A lone tryptophan, the only one in the target, marked one end of a largely helical binding site on a bacterial transcriptional regulator. Beyond it ran a surface of leucines and other nonpolar residues, bordered by charged ones.

The target sequence was: MLNMSSAVAKSSIPKPTASELNLLKVLWQHGPMSAKQLHETIQDERPDLAYATVLRHLQIMHGKGILTRDESQRSHVYAPSQEQDSLQTNLLKDMIQKVFAGSGKALVLAALRGHVTDKERDEIEQIMQDEKKS

The starting design, an 82-residue minibinder, was: DDDDDDDDDEAARLRRARRLARKAVRFLRRGPSDRDLRRQARRMYRAVRRGDPDALAAFLIYALALRRRDPDGFWMLFAEDD

This is the structural model for those sequences.
């Protein structure tokens, strides 16, 4: 029972490689797909990629936690574990936390004043406010 | 004795961070190509990674613009650790 809602520490998901990101982009654009569907979708751009290679990438990415796999169908269906915006936000958050352990928030927000939209400022502020438990 | 004032150092950092941020905004207003934008975002990313906190606001300005205009370029920013 121990699916911790697991996902609590999602910044632990490995950063995708360039090849993995290319497959993620197809999945974000088209929705969940089997390996066959994904291979068919990219065939025109990458006719050199064999089906077995695509399947191997998907299996590895599932093992890394980058993808989920729905095994209820005869052909397994893969989907990204995170939406694109969420993964982008987590990468920014990770970099900010590595550089500034939290102490530079006021400086960054002050320097951004008048240079980003209110929506962008709120997004950045949210990224910088993700607390580690108080 | 300690006449040095941490507020003065922080004010100087704020002025530099604002200068870099304003430079980023002026760059974006000139309508750069996605390649030029990626190059500036990468340059600021590297400065932040090397420990220049004053570059972080400018980096975020470039990165958010890149995310809107060229999501692939945004991703490549983080994939180039070498």

All structures and effects on binding described here were computed rather than measured, and they may be mistaken. Each mutant was made from the best binder so far, called the parent sequence, and compared with it.

## Mutant 1: positions 18 and 53

R to Q at position 18, with P to E at position 53, left predicted binding about the same. In helix 1, glutamine lay against target A111 as arginine had. In helix 3, the glutamate traded proline's contact with target F100 for one with V99 and a hydrogen bond to S103, with no net benefit.

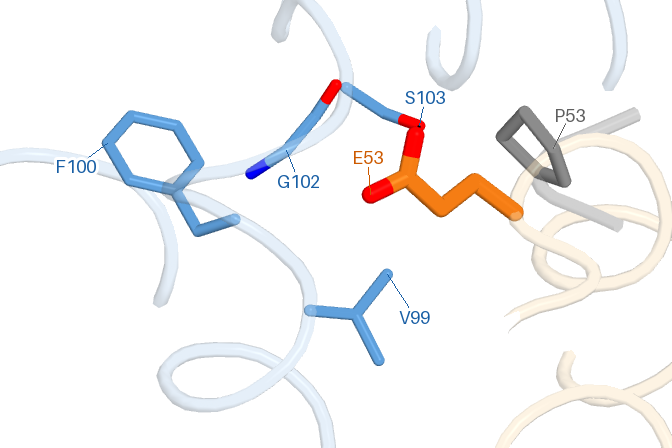
P to E at position 53, with the old side chain in gray, the new one in orange, and target V99, F100, G102 and S103 in blue. Here and below, any dashes link polar atoms that lie close in one sampled model; a bond that most other predictions lack is treated as absent in the text.

## Mutant 2: positions 13 and 61

Combining R to Y at position 13 with I to N at position 61 made no appreciable difference to the prediction. Tyrosine rested on target L107, which arginine had only grazed. Asparagine gave up isoleucine's contact with target L112 but hydrogen-bonded to the A111 backbone, while binder L28 reached target H115. Gains and losses may have cancelled.

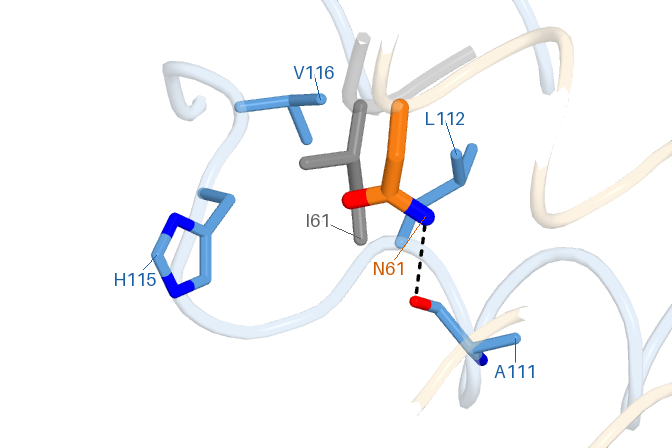
I to N at position 61, near target A111, L112, H115 and V116.

## Mutant 3: positions 57 and 68

With A to Y at position 57 and R to L at position 68, the binder was predicted to bind worse. The alanine had nestled against target A111 and L112, and the arginine had formed a salt bridge with target E120. The mutant could not be placed reliably, so crowding by the ring and loss of the charge pair both remained possible causes.

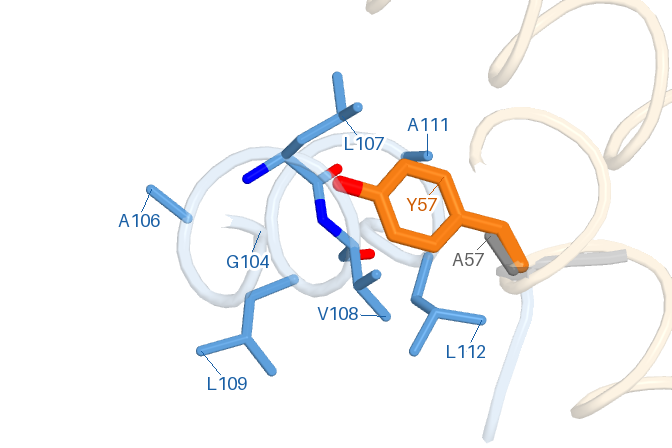
A to Y at position 57, overlaid on the parent's pose beside target V108, A111 and L112.

## Mutant 4: positions 18 and 71

Predicted binding held steady after R to K at position 18 and P to H at position 71. Lysine preserved the positive charge and the contact with target A111, and binder A17 picked up target L107. In helix 4, histidine found no lasting partner, but proline had only brushed target Q88, so there was probably little to lose.

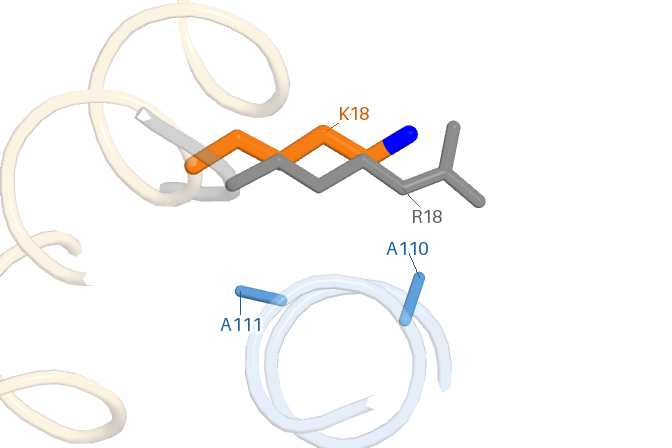
R to K at position 18, beside target A110 and A111.

## Mutant 5: position 67

R to Y at position 67 weakened predicted binding. This helix 3 arginine had lain along target Q88 and formed a salt bridge with E123. Tyrosine offered surface for packing but no positive charge, a plausible reason for the loss, although there was no dependable model of its contacts.

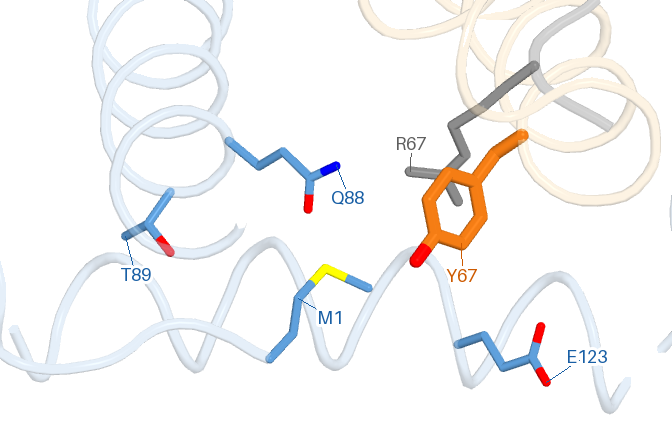
R to Y at position 67, with target Q88, T89 and E123.

## Mutant 6: positions 48 and 67

The pairing of V to I at position 48 with R to F at position 67 came out behind in the prediction. The valine, in helix 2, had touched target M95 and V99, and the mutant's arrangement was uncertain. Phenylalanine could not pair with target E123, which made it the likelier culprit, though this mutant did not separate the two mutations.

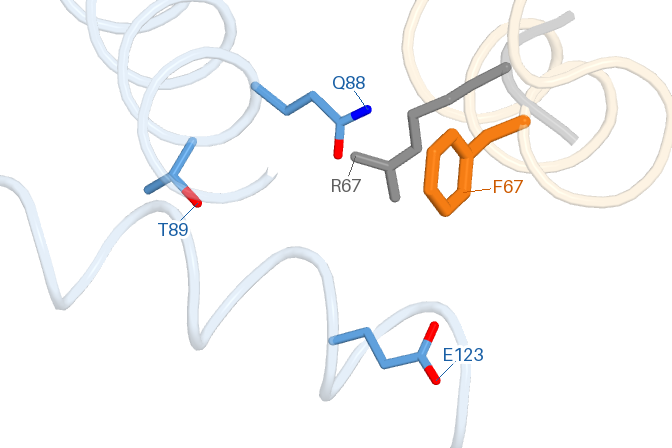
R to F at position 67, near target Q88, T89 and E123.

## Mutant 7: position 67

R to Q at position 67 was predicted to destabilize the complex. No trustworthy binding geometry emerged. Glutamine could donate hydrogen bonds but was shorter than arginine and neutral, which suggested that polarity alone could not replace the salt bridge to target E123.

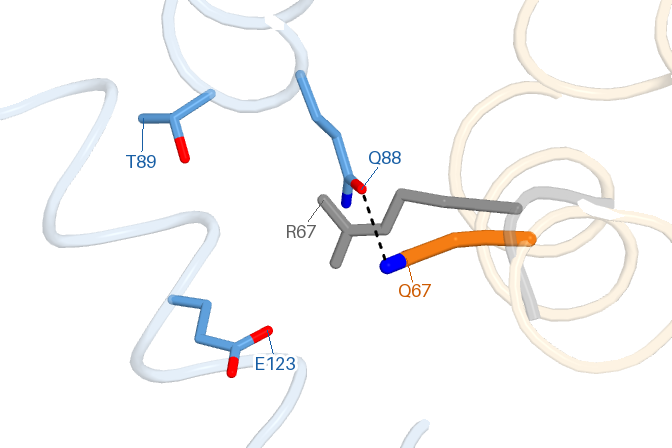
R to Q at position 67, alongside target Q88, T89 and E123.

## Mutant 8: position 57

Predicted binding was weaker with A to W at position 57. Alanine's methyl group had sat against target A111 and L112, and with an indole in its place the binder had no well-defined position. This single mutation suggested that there was too little room for a large ring, consistent with the earlier tyrosine.

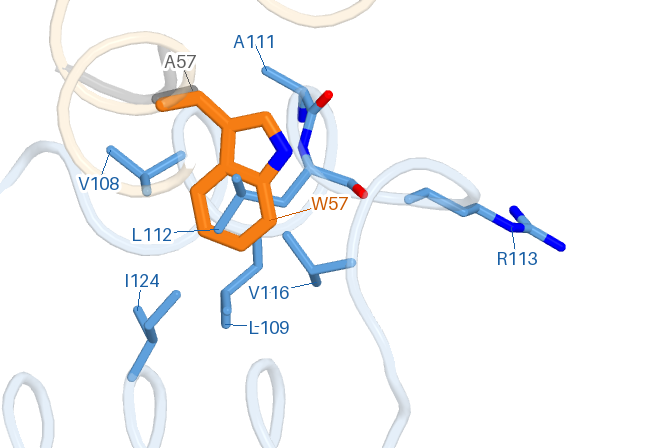
A to W at position 57, overlaid on the parent's pose among target V108, A111, L112 and V116.

## Mutant 9: position 56

L to F at position 56 was predicted to bind about as well as the parent sequence. Leucine, in helix 3, had met target F100 and V108, whereas phenylalanine spread across M95, I96, V99 and V108. Binder D82 gained hydrogen bonds to target T17 and S19, but binder F74 lost target L92. Broader contact thus brought no clear advantage.

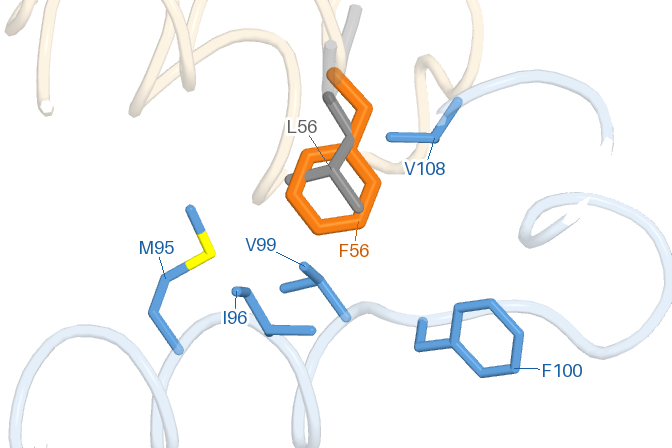
L to F at position 56, among target M95, I96, V99, F100 and V108.

## Mutant 10: positions 56 and 61

Together, L to V at position 56 and I to L at position 61 came out level in the prediction. Valine still reached target F100 and V108, and leucine still met target L112. Both positions seemed tolerant of modest changes in nonpolar shape.

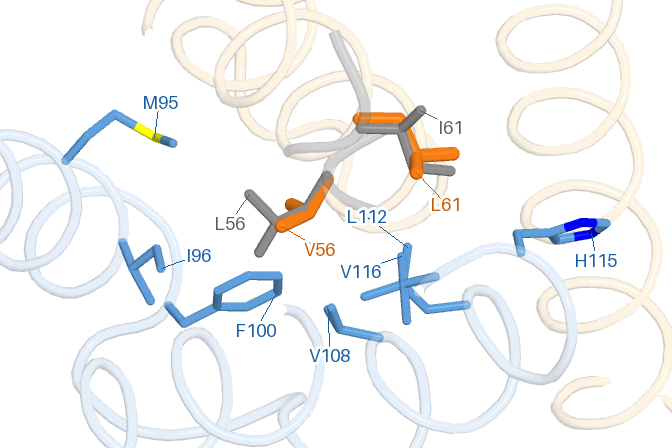
L to V at position 56 and I to L at position 61, with target F100, V108 and L112.

## Mutant 11: position 67

The binder carrying R to D at position 67 was predicted to bind worse. Its placement was unresolved, but a short acidic side chain could not preserve the salt bridge to target E123 and might have repelled it. Aromatic, neutral polar and acidic replacements had all fallen behind, pointing to a need for arginine's charge, its reach, or both.

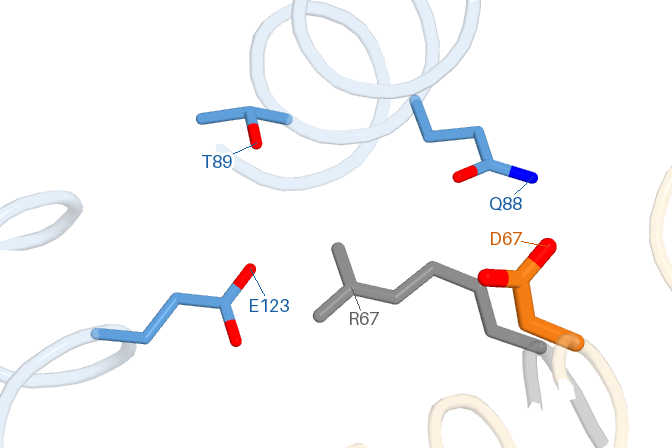
R to D at position 67, overlaid on the parent's pose near target Q88, T89 and E123.

## Mutant 12: positions 18 and 60

R to D at position 18 plus L to W at position 60 left predicted binding essentially unchanged. Aspartate only skimmed target A111 and H115, while tryptophan kept leucine's contact with target I124 and added L92 and M95. Binder M76 and A79 gained contacts, but binder V48, R67 and F74 lost their packing against target M95, Q88 and L92, respectively. The ring may have displaced about as much as it added. The starting design remained the parent sequence.

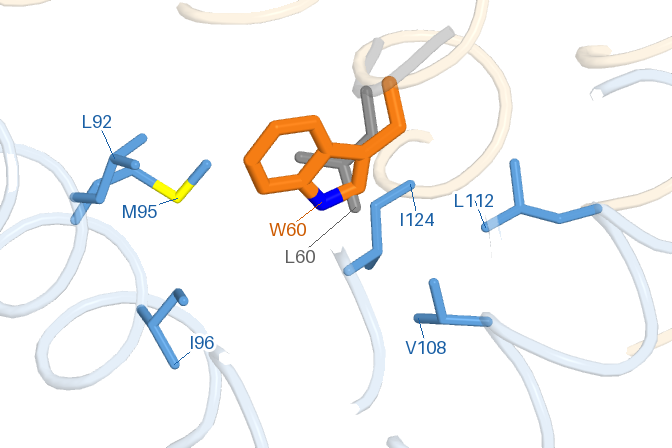
L to W at position 60, among target L92, M95, I96 and I124.

## Mutant 13: positions 53 and 75

P to A at position 53, together with W to L at position 75, made predicted binding far stronger. Alanine let go of target F100 and found no stable replacement. In helix 4, leucine retained tryptophan's contacts with target L21, W28, Q84, L87 and Q88, dropping L91. Nearby, binder D72 gained a hydrogen bond to target Q84, and binder M76 met target L21.

The smaller leucine may have let helix 4 settle more closely, but neither mutation was tested alone. Both were carried forward in the new parent sequence.

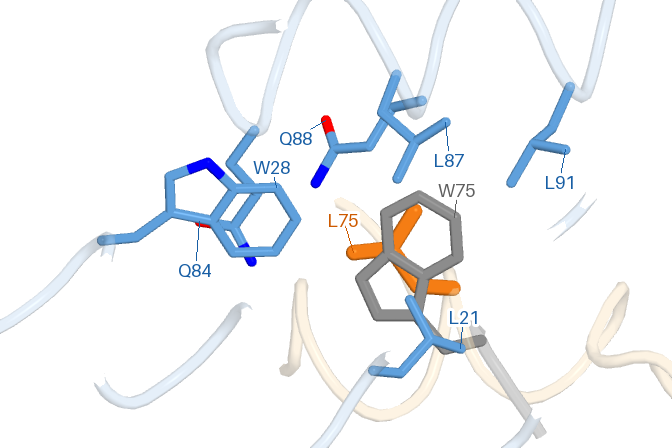
W to L at position 75, surrounded by target L21, W28, Q84, L87, Q88 and L91.

## Mutant 14: positions 71 and 75

P to N at position 71 with L to V at position 75 fell behind the new parent sequence in the prediction. Asparagine hydrogen-bonded to target Q88, which proline had touched only lightly. Valine reached target L21 and L91 but lost W28, Q84, L87 and Q88. It may have been too short for this pocket, although removing the proline could also have mattered.

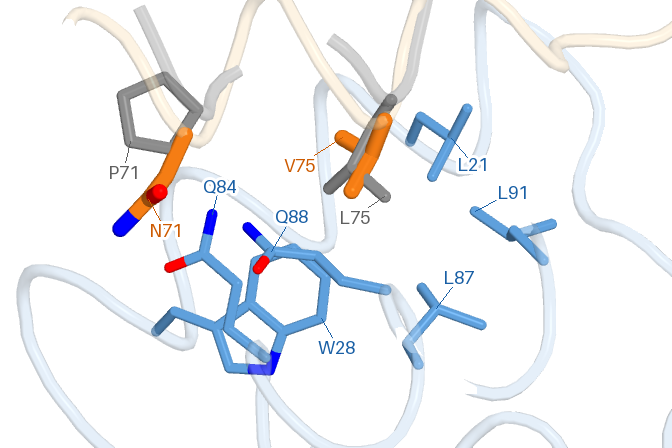
L to V at position 75 and P to N at position 71, with target L21, W28, Q88 and L91.

## Mutant 15: position 21

A to H at position 21 had no clear effect on predicted binding. Where alanine had made glancing contact with target A111 and H115, histidine pressed against A111 and hydrogen-bonded to its backbone. Binder R13, R18 and L56 lost contact with target L107, A111 and V108, respectively, perhaps offsetting that gain.

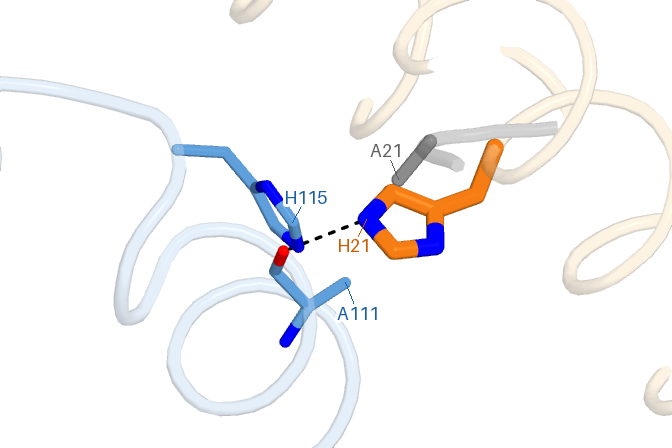
A to H at position 21, beside target A111 and H115.

## Mutant 16: positions 57 and 60

The prediction was about even for A to P at position 57 with L to M at position 60. Proline kept alanine's contacts with target A111 and L112 and added V108, apparently compact enough to fit where aromatic rings had not. Methionine matched leucine against target I96, L112 and I124. Binder L56 gained target V99, while binder F78 lost target L92. Neither mutation was kept.

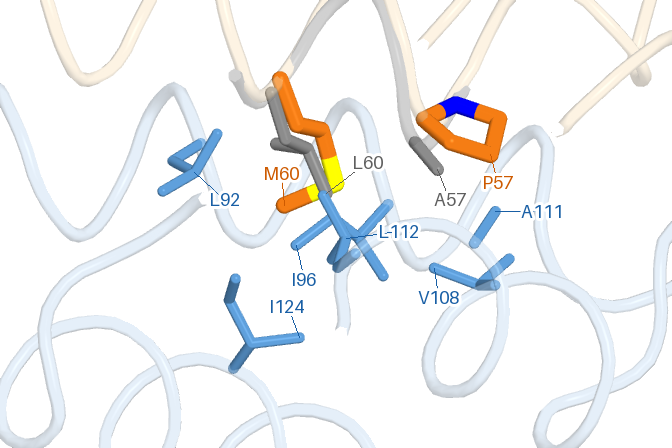
L to M at position 60 and A to P at position 57, with target I96, V108, A111, L112 and I124.

## Mutant 17: position 48

On its own, V to I at position 48 was predicted to stabilize the complex. Isoleucine kept target V99 but lost M95, so its own contacts did not explain the improvement. Elsewhere, binder R18 hydrogen-bonded to the backbone of target A110, and binder R67 gained a salt bridge with target D85 and a hydrogen bond to its backbone, while binder R13 left target L107. A small shift in seating may have been responsible.

This mutant became the parent sequence. It also suggested that, in mutant 6, losing R67 could have masked a useful mutation.

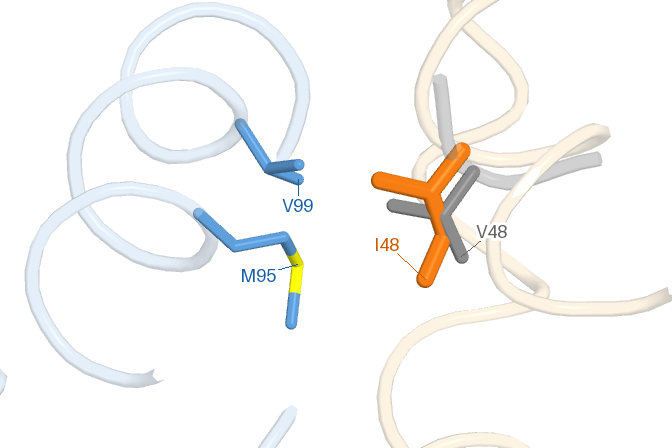
V to I at position 48, next to target M95 and V99.

## Mutant 18: position 65

With A to R at position 65, predicted binding was far weaker. This helix 3 alanine had made no persistent contact with the target. Arginine merely grazed target H115, and binder L56 lost target M95. These changes hardly accounted for so large a drop, though the long, charged side chain may have disturbed the binder's own packing. The mutation was not kept.

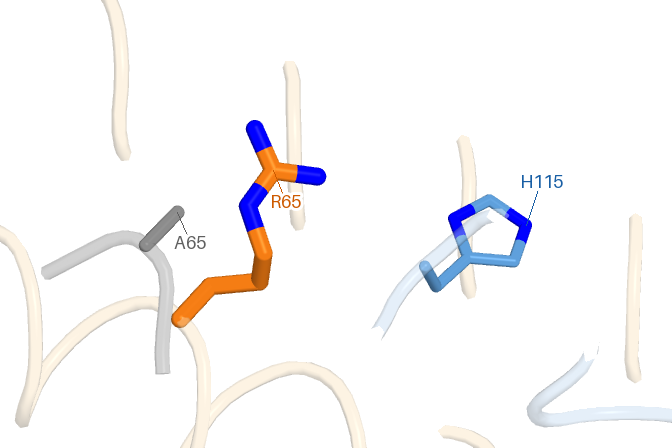
A to R at position 65, near target H115.

## The resulting design

The best design was mutant 17, which carried V to I at position 48, P to A at position 53 and W to L at position 75. It was predicted to bind far better than the starting design, and its interface was modelled with confidence.

Its sequence was: DDDDDDDDDEAARLRRARRLARKAVRFLRRGPSDRDLRRQARRMYRAIRRGDADALAAFLIYALALRRRDPDGFLMLFAEDD

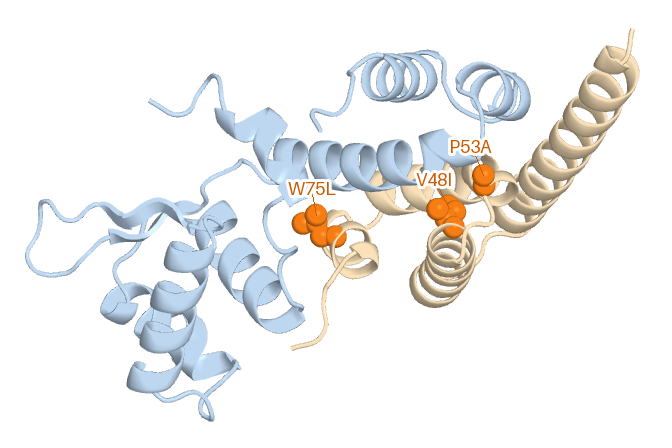
The whole final complex, with the target in pale blue, the binder in pale orange and the side chains that differ from the start as orange spheres.

The predictions favored a nonpolar binder face edged with charge pairs. Binder Y45, I48, L56, F59 and L60 covered target M95, V99, V108, L112 and I124. Isoleucine was preferred to valine at position 48, while positions 56 and 60 accepted other nonpolar side chains without benefit. Against target W28, the favored design had leucine at position 75, introduced along with alanine at 53, and its neighbors F74, M76 and F78 extended the nonpolar contact.

Among the binder's charged residues, the clearest preference was for arginine at position 67, which paired with target D85 and E123. Binder R68 and D72 also formed salt bridges, with target E120 and K25, though neither was tested alone. The predictions favored a compact residue at position 57 and alanine over arginine at 65. They argued against aromatic rings at 57, against valine at 75 combined with asparagine at 71, and against every replacement tried for R67.